The surface this nanobody covers runs from a helix across the neighboring strands and out onto the loops beside them. It belongs to RutF, an FMN reductase (NADH) from Ancylobacter novellus. All structures and outcomes here are a prediction model's reading of the interface, and none was measured in a lab.

Target sequence: MARSAPLDETNSGAAKAPAISREQYRDAMARLGAAVTIVTTDGPGGRAGFTASAVCSVTDSPPTLLVCLNKSSSAAHAVHANGVVCVNTLAAGHEALSNLFGGRTPPEERFAAGQWHTSATGAPILVGAVVAFDCRIVKTVEVGTHDVLFCEVVGLAEGGGREGLIYFSRRYHAVAGTPEG

Starting nanobody: EVQLLESGGGEVQPGGSLRLSCAASGFTAEYYVESWYRQAPGKQREWVSTIQQGGNTVYAESVKGRFTISRDNAKNTLYLQMSSLRAEDTAVYYCAKTTLSRGPSDGRIRRGTYWGQGTLVTVKP

Modelled complex:
Amino acid sequence: MARSAPLDETNSGAAKAPAISREQYRDAMARLGAAVTIVTTDGPGGRAGFTASAVCSVTDSPPTLLVCLNKSSSAAHAVHANGVVCVNTLAAGHEALSNLFGGRTPPEERFAAGQWHTSATGAPILVGAVVAFDCRIVKTVEVGTHDVLFCEVVGLAEGGGREGLIYFSRRYHAVAGTPEG
Amino acid sequence: EVQLLESGGGEVQPGGSLRLSCAASGFTAEYYVESWYRQAPGKQREWVSTIQQGGNTVYAESVKGRFTISRDNAKNTLYLQMSSLRAEDTAVYYCAKTTLSRGPSDGRIRRGTYWGQGTLVTVKP
Repeated sequence: MARSAPLDETNSGAAKAPAISREQYRDAMARLGAAVTIVTTDGPGGRAGFTASAVCSVTDSPPTLLVCLNKSSSAAHAVHANGVVCVNTLAAGHEALSNLFGGRTPPEERFAAGQWHTSATGAPILVGAVVAFDCRIVKTVEVGTHDVLFCEVVGLAEGGGREGLIYFSRRYHAVAGTPEG
Repeated sequence: EVQLLESGGGEVQPGGSLRLSCAASGFTAEYYVESWYRQAPGKQREWVSTIQQGGNTVYAESVKGRFTISRDNAKNTLYLQMSSLRAEDTAVYYCAKTTLSRGPSDGRIRRGTYWGQGTLVTVKP
């Protein structure tokens, strides 16, 4: 039988809740379903791209979205040096391409797996994307291992993709879009 | 016509310091990104540092903590303050400027990428 003890009046808060582990956070975030994109850049820093699901609209005045970029990404220097990105919203069927741009494959091999044309800012646009946002980077905020890129949208391209690609519970899901007509 | 003009290169002892300047003229675009690149003899041009519009700065790992990029908006001049110089920093240093502007007749976004002629930095053995 446990004896009742008086409250510790000198409690300094030493019994803080355990910190959220990296694994706990990643597991939880896997259940926050998100559109899958490939973020691309080209310019004096070279051609590069990476798979991203941490993309969010910020405001429409002016049209602005954000992208979270891991500072250790092989694409990071090119993104910063070029100052432009295209956010290519993936469609059903892009699962393999998404995995290539999310892995360690060299840039030449990644880009060879898709078809691309050049945006007004010079960034690669994926043929067959649901929509592509052609952007210039207007502000960057460092947070831990990542840079949050605030990107003003200066152009849009529709690539003809009809079903959106969502990542949820560590699996790709195709989501029906607008009906034909 | 647009122009980028580097200056400030020269010879320096290991551990020494130099400040490079890149004076820009003729640019009317409201959006731009400015960078330093370098090219050592027999090697490919490599990125050194970038300052983005809004003041964010990024550096190649090989120069982080030793080099500082900055700009003076009133003088329209980009700087690279180099310290703790090493023999491997010997190279021709180039400034680069990327602009985005809307064409006056068609309103389309146009990207320009412009390079200076370079300034030589030699760190003595």

Residues are numbered sequentially along each chain, without an antibody numbering scheme. In the starting design, Tyr31 of CDR1 lay against target Arg136 and Ile137, while CDR2 met target His80 and Thr140. CDR3 reached target Pro44, Ala120, Thr121 and Val154. From the framework, Tyr37 and Trp115 rested on target Pro44, and Trp47 on the helix. This design was the first running best, and each mutant was made from, and compared with, the running best at the time.

I109L was predicted to leave binding about the same. Leucine touched target Ala120 and Val154 just as isoleucine had, which suggests that this small hydrophobic patch accepts either shape at this CDR3 position.

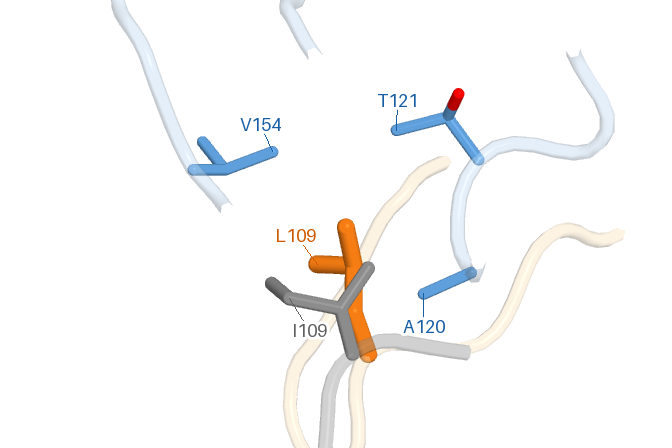
I109L beside target Ala120, Thr121 and Val154, with the old side chain in gray, the new one in orange and target residues in blue. The close-ups each come from a single predicted structure, whose polar contacts are dashed; only those that persist from model to model count as bonds in the text.

The Q52L/R111E mutant was predicted to bind more weakly. In CDR2, Leu52 traded glutamine's hydrogen bond to target Thr140 for packing along target Ile137 to Lys139. In CDR3, Arg111 had hydrogen-bonded to the target backbone at Asp42 and Thr121, and glutamate lost those bonds, making a main-chain one to target Ala120 instead. Its side chain cannot donate to backbone carbonyls, a plausible cost, though either substitution could be responsible.

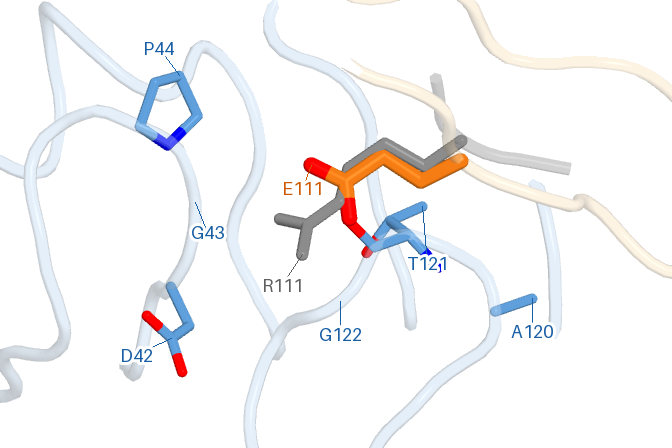
R111E with target Asp42, Pro44, Ala120 and Thr121.

T50Y/R111L was expected to hurt badly, and the model could no longer place the binder reliably. Thr50 in CDR2 had sat against target His80, where tyrosine may be too large, and a leucine side chain cannot replace the hydrogen bonds of binder Arg111.

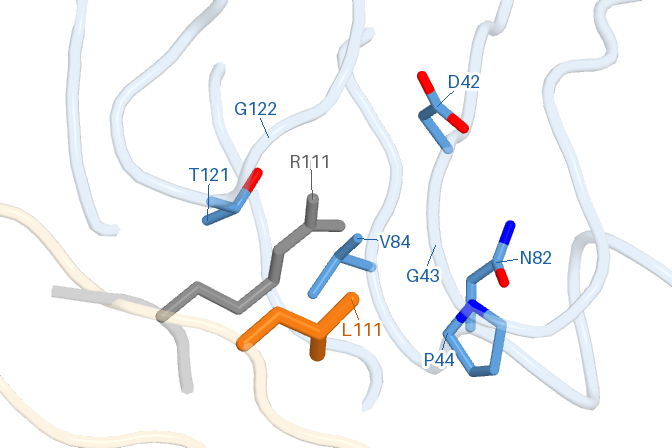
R111L among target Asp42, Pro44, Asn82, Val84 and Thr121.

With Q52H/R111K, predicted binding hardly moved. Binder Lys111 kept the hydrogen bonds to the target backbone at Asp42 and Thr121, so another long, positive donor appears to serve. Binder His52 gave up the bond to target Thr140 and leaned on target Ile137.

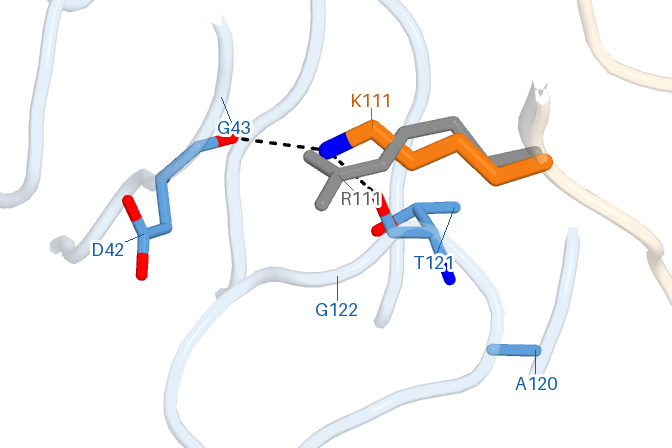
R111K near target Asp42, Gly43, Ala120 and Thr121.

Y31F/Q53D was expected to neither help nor hurt. Binder Tyr31 had hydrogen-bonded to the target backbone at Gly83 and Ile137, whereas phenylalanine, lacking the hydroxyl, held no lasting contact. The binder's Tyr32 took over those bonds, and Asp53, at a previously idle CDR2 position, formed a salt bridge with target Arg136. These gains may have offset the loss.

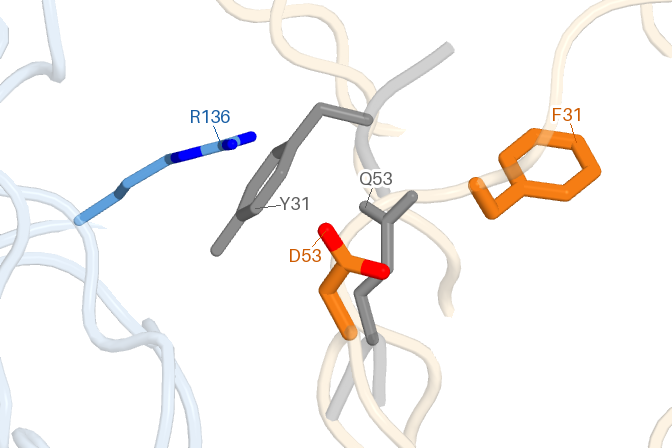
Y31F/Q53D beside target Arg136, with the old binder laid onto the new pose.

No real change in binding was predicted for V33Q/L100M/I109L. In CDR1, Val33 had only grazed the target, and glutamine reached the backbone of target Ala81 and Asn82. In CDR3, Met100 kept leucine's contact with target Arg136 but lost Thr121, while Leu109 covered the same patch as before. Hydrogen bonds from binder Tyr37 and Gln52 also disappeared, so gains and losses may have cancelled.

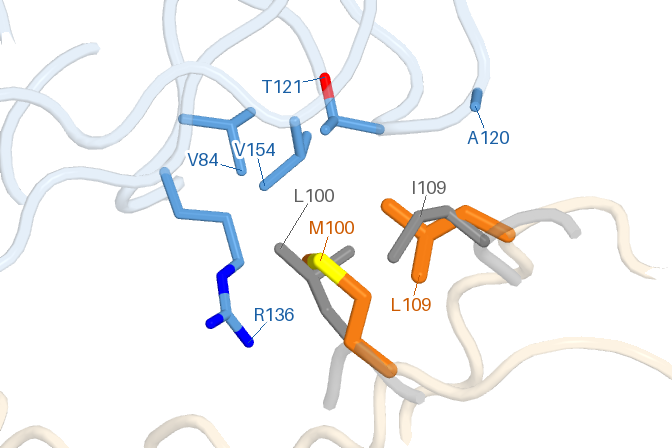
L100M and I109L with target Ala120, Thr121, Arg136 and Val154.

Q52H/T113V was expected to hurt. Binder His52 hydrogen-bonded to target His80 and touched Thr140, and Val113 in CDR3 rested on target Pro44 as threonine had. These contacts do not explain the decline.

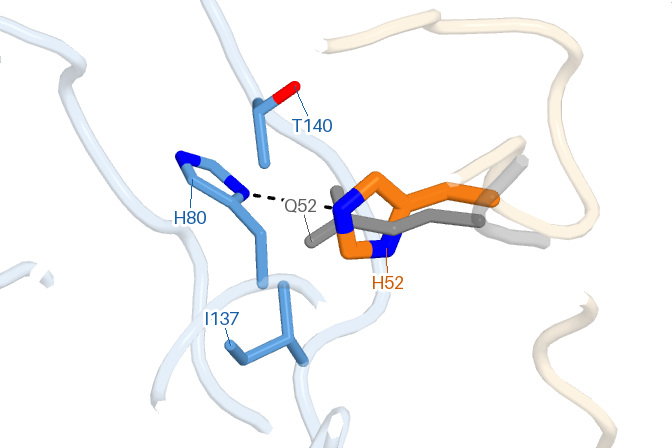
Q52H beside target His80, Ile137 and Thr140.

Far weaker binding was predicted for Q52Y/L100D/R111Y, which had no dependable pose. Aspartate put a charge where binder Leu100 had packed against target Thr121 and Arg136, and bulky rings replaced the flexible hydrogen bonders Gln52 and Arg111. Any of these could have disrupted the fit.

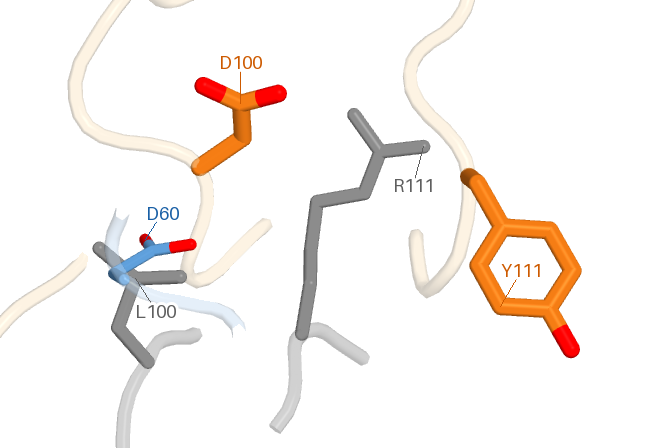
R111Y and L100D with target Asp60, the old binder laid onto the new pose.

V33R/V58H/T113Y was expected to hurt severely, and it left the binder's position uncertain. Each substitution enlarged a small binder residue: Val33 near target Ala81 and Asn82, Val58 on target His80, and Thr113 on target Pro44. Crowding is a reasonable guess, though it cannot be pinned on one site.

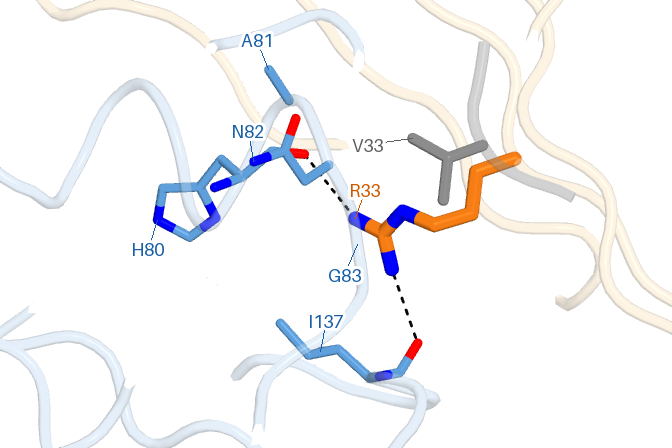
V33R near target His80, Ala81, Asn82 and Gly83.

Q52H alone left predicted binding essentially unchanged. Histidine exchanged the hydrogen bond to target Thr140 for contact with target Ile137, suggesting that this bond was replaceable.

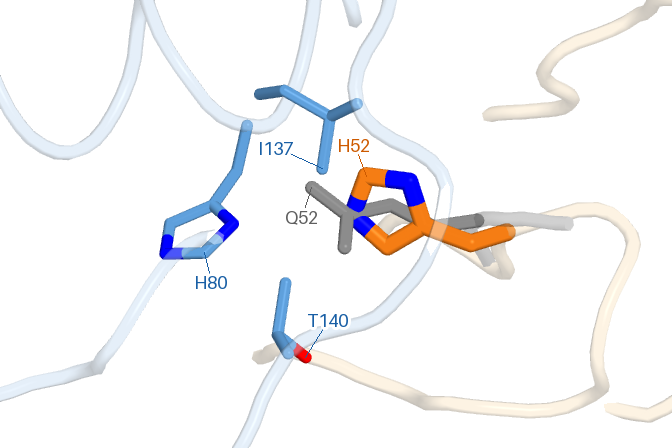
Q52H with target His80, Ile137 and Thr140.

The Y31Q/T50Y mutant was predicted to bind much more weakly, with no trustworthy placement. It removed the binder ring that had lain on target Arg136 and Ile137 and added one facing the target helix. Both mutants carrying T50Y fared very poorly, which hints at limited room near target His80, but neither tested it alone.

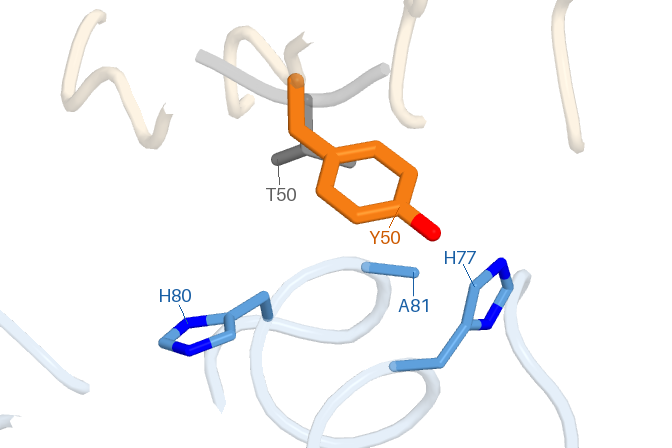
T50Y beside target His77, His80 and Ala81.

T98L was expected to help. In CDR3, Thr98 had only brushed target Pro44 and Asn82, whereas leucine packed against both. The longer, nonpolar side chain probably filled space that threonine left open beside the proline ring. This mutant replaced the starting design as the running best.

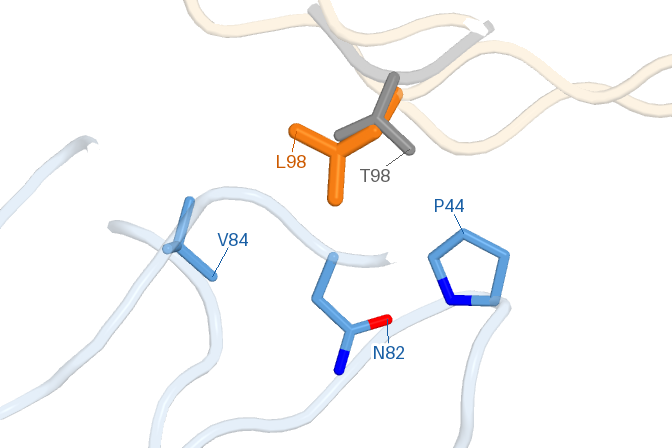
T98L with target Pro44, Asn82 and Val84.

Adding N56S/V58Y/L100H was expected to hurt greatly. In CDR2, the shorter Ser56 nearly lost touch with target Thr140, while Tyr58 stayed on target His80 and hydrogen-bonded to Thr140. Binder His100 touched target Val84 and Thr121 but no longer Arg136, and binder Trp47 and Thr50 each lost some contact with the helix. The binder may have been seated less well, though no one substitution can be blamed.

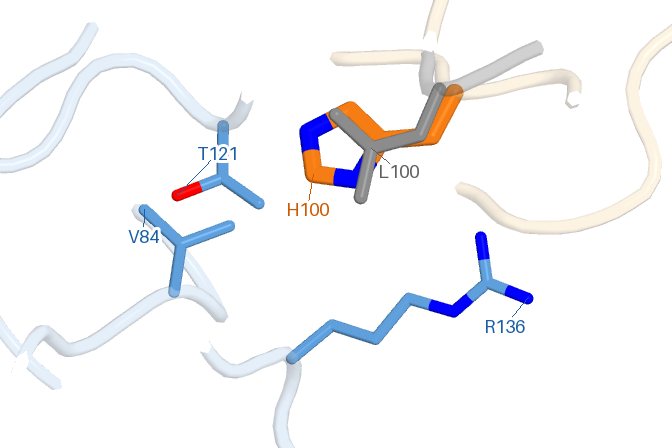
L100H among target Val84, Thr121 and Arg136.

V58F/T113V was predicted to bind more tightly. Binder Val58 had reached only target His80, but phenylalanine spanned His80 and Thr140, while Val113 stayed on target Pro44. A broad ring bridging helix and strand is the likelier explanation, although this pair did not isolate it. Both substitutions joined T98L in the running best.

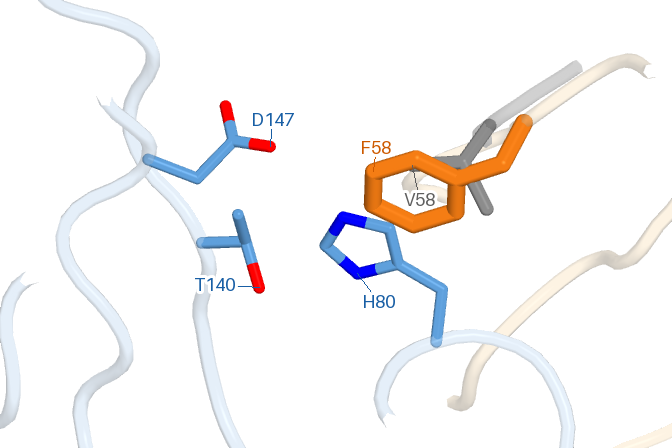
V58F beside target His80, Thr140 and Asp147.

Q52H/R108K/I109L was expected to help slightly. Binder His52 kept a hydrogen bond to the backbone of target His80 and dropped the one to Thr140. Binder position 108 had no stable contact before or after, and Leu109 remained on target Ala120 and Val154. Elsewhere in CDR3, Arg102 gained a bond to the backbone of target Val154, but that had also appeared in neutral mutants, so the small gain has no clear source. All three substitutions were carried forward.

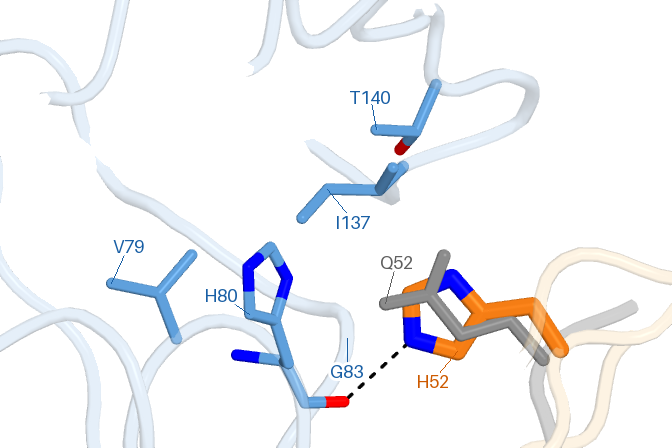
Q52H with target Val79, His80, Gly83, Ile137 and Thr140.

Restoring two starting residues with L109I/V113T made little predicted difference, and the running best stood. Binder Ile109 still met target Ala120 and Val154, and Thr113 still met target Pro44. This supports the inference that Phe58 drove the gain of V58F/T113V.

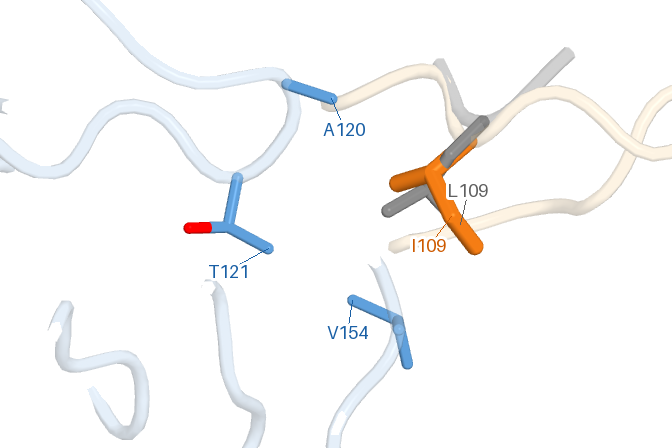
L109I beside target Ala120, Thr121 and Val154.

F58T/L98N was predicted to bind far more weakly. Binder Thr58 still touched target His80 and Thr140, though with a smaller side chain, and the polar Asn98 scarcely reached target Pro44. Binder Tyr31 also lost its bonds to the target backbone as Tyr32 moved in. Reduced hydrophobic packing is a likely cause, but the share of each substitution is unknown.

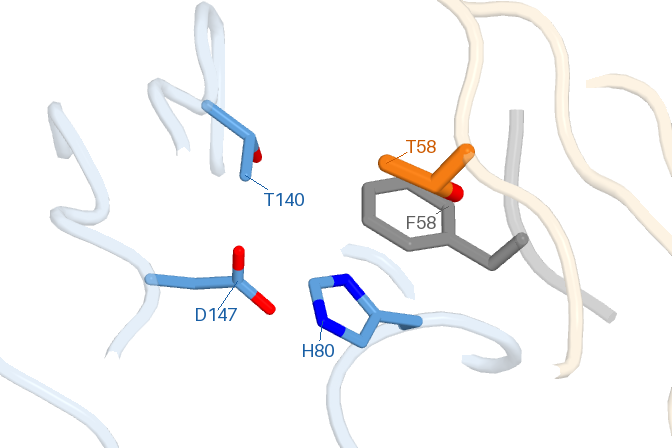
F58T with target His80, Thr140 and Asp147.

The best design overall was Q52H/V58F/T98L/R108K/I109L/T113V. Its interface was modelled with confidence, and it was predicted to bind far more tightly than the start.

Final nanobody: EVQLLESGGGEVQPGGSLRLSCAASGFTAEYYVESWYRQAPGKQREWVSTIHQGGNTFYAESVKGRFTISRDNAKNTLYLQMSSLRAEDTAVYYCAKLTLSRGPSDGKLRRGVYWGQGTLVTVKP

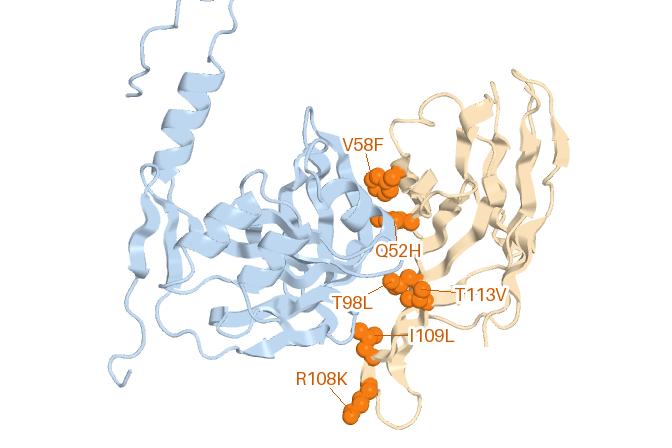
The final complex, with the target in pale blue, the binder in pale orange and side chains that differ from the start as orange spheres.

On this face of RutF, the predictions favor well-fitted hydrophobic side chains against target Pro44 and His80. Leucine at binder position 98 has the most direct support, joining the framework's Tyr37 and Trp115 around the proline. Phenylalanine at binder position 58, across target His80 and Thr140, comes next. Around these, the predictions favor donors to the target's exposed backbone: a CDR1 tyrosine for target Gly83 and Ile137, and arginine or lysine at binder position 111 for the loop at target Thr121.

Other binder positions allow some choice. Position 109 took leucine or isoleucine, and 100 took leucine or, in one combination, methionine. Position 52 took glutamine or histidine and 113 took threonine or valine, although Q52H/T113V was expected to hurt in the starting design. The things to avoid all come from combined substitutions and are therefore less certain. The predictions lean against tyrosine at binder position 50, very bulky residues at 33 and 113, small or polar replacements for Phe58 and Leu98, aspartate or histidine at 100, and loss of the positive donor at 111.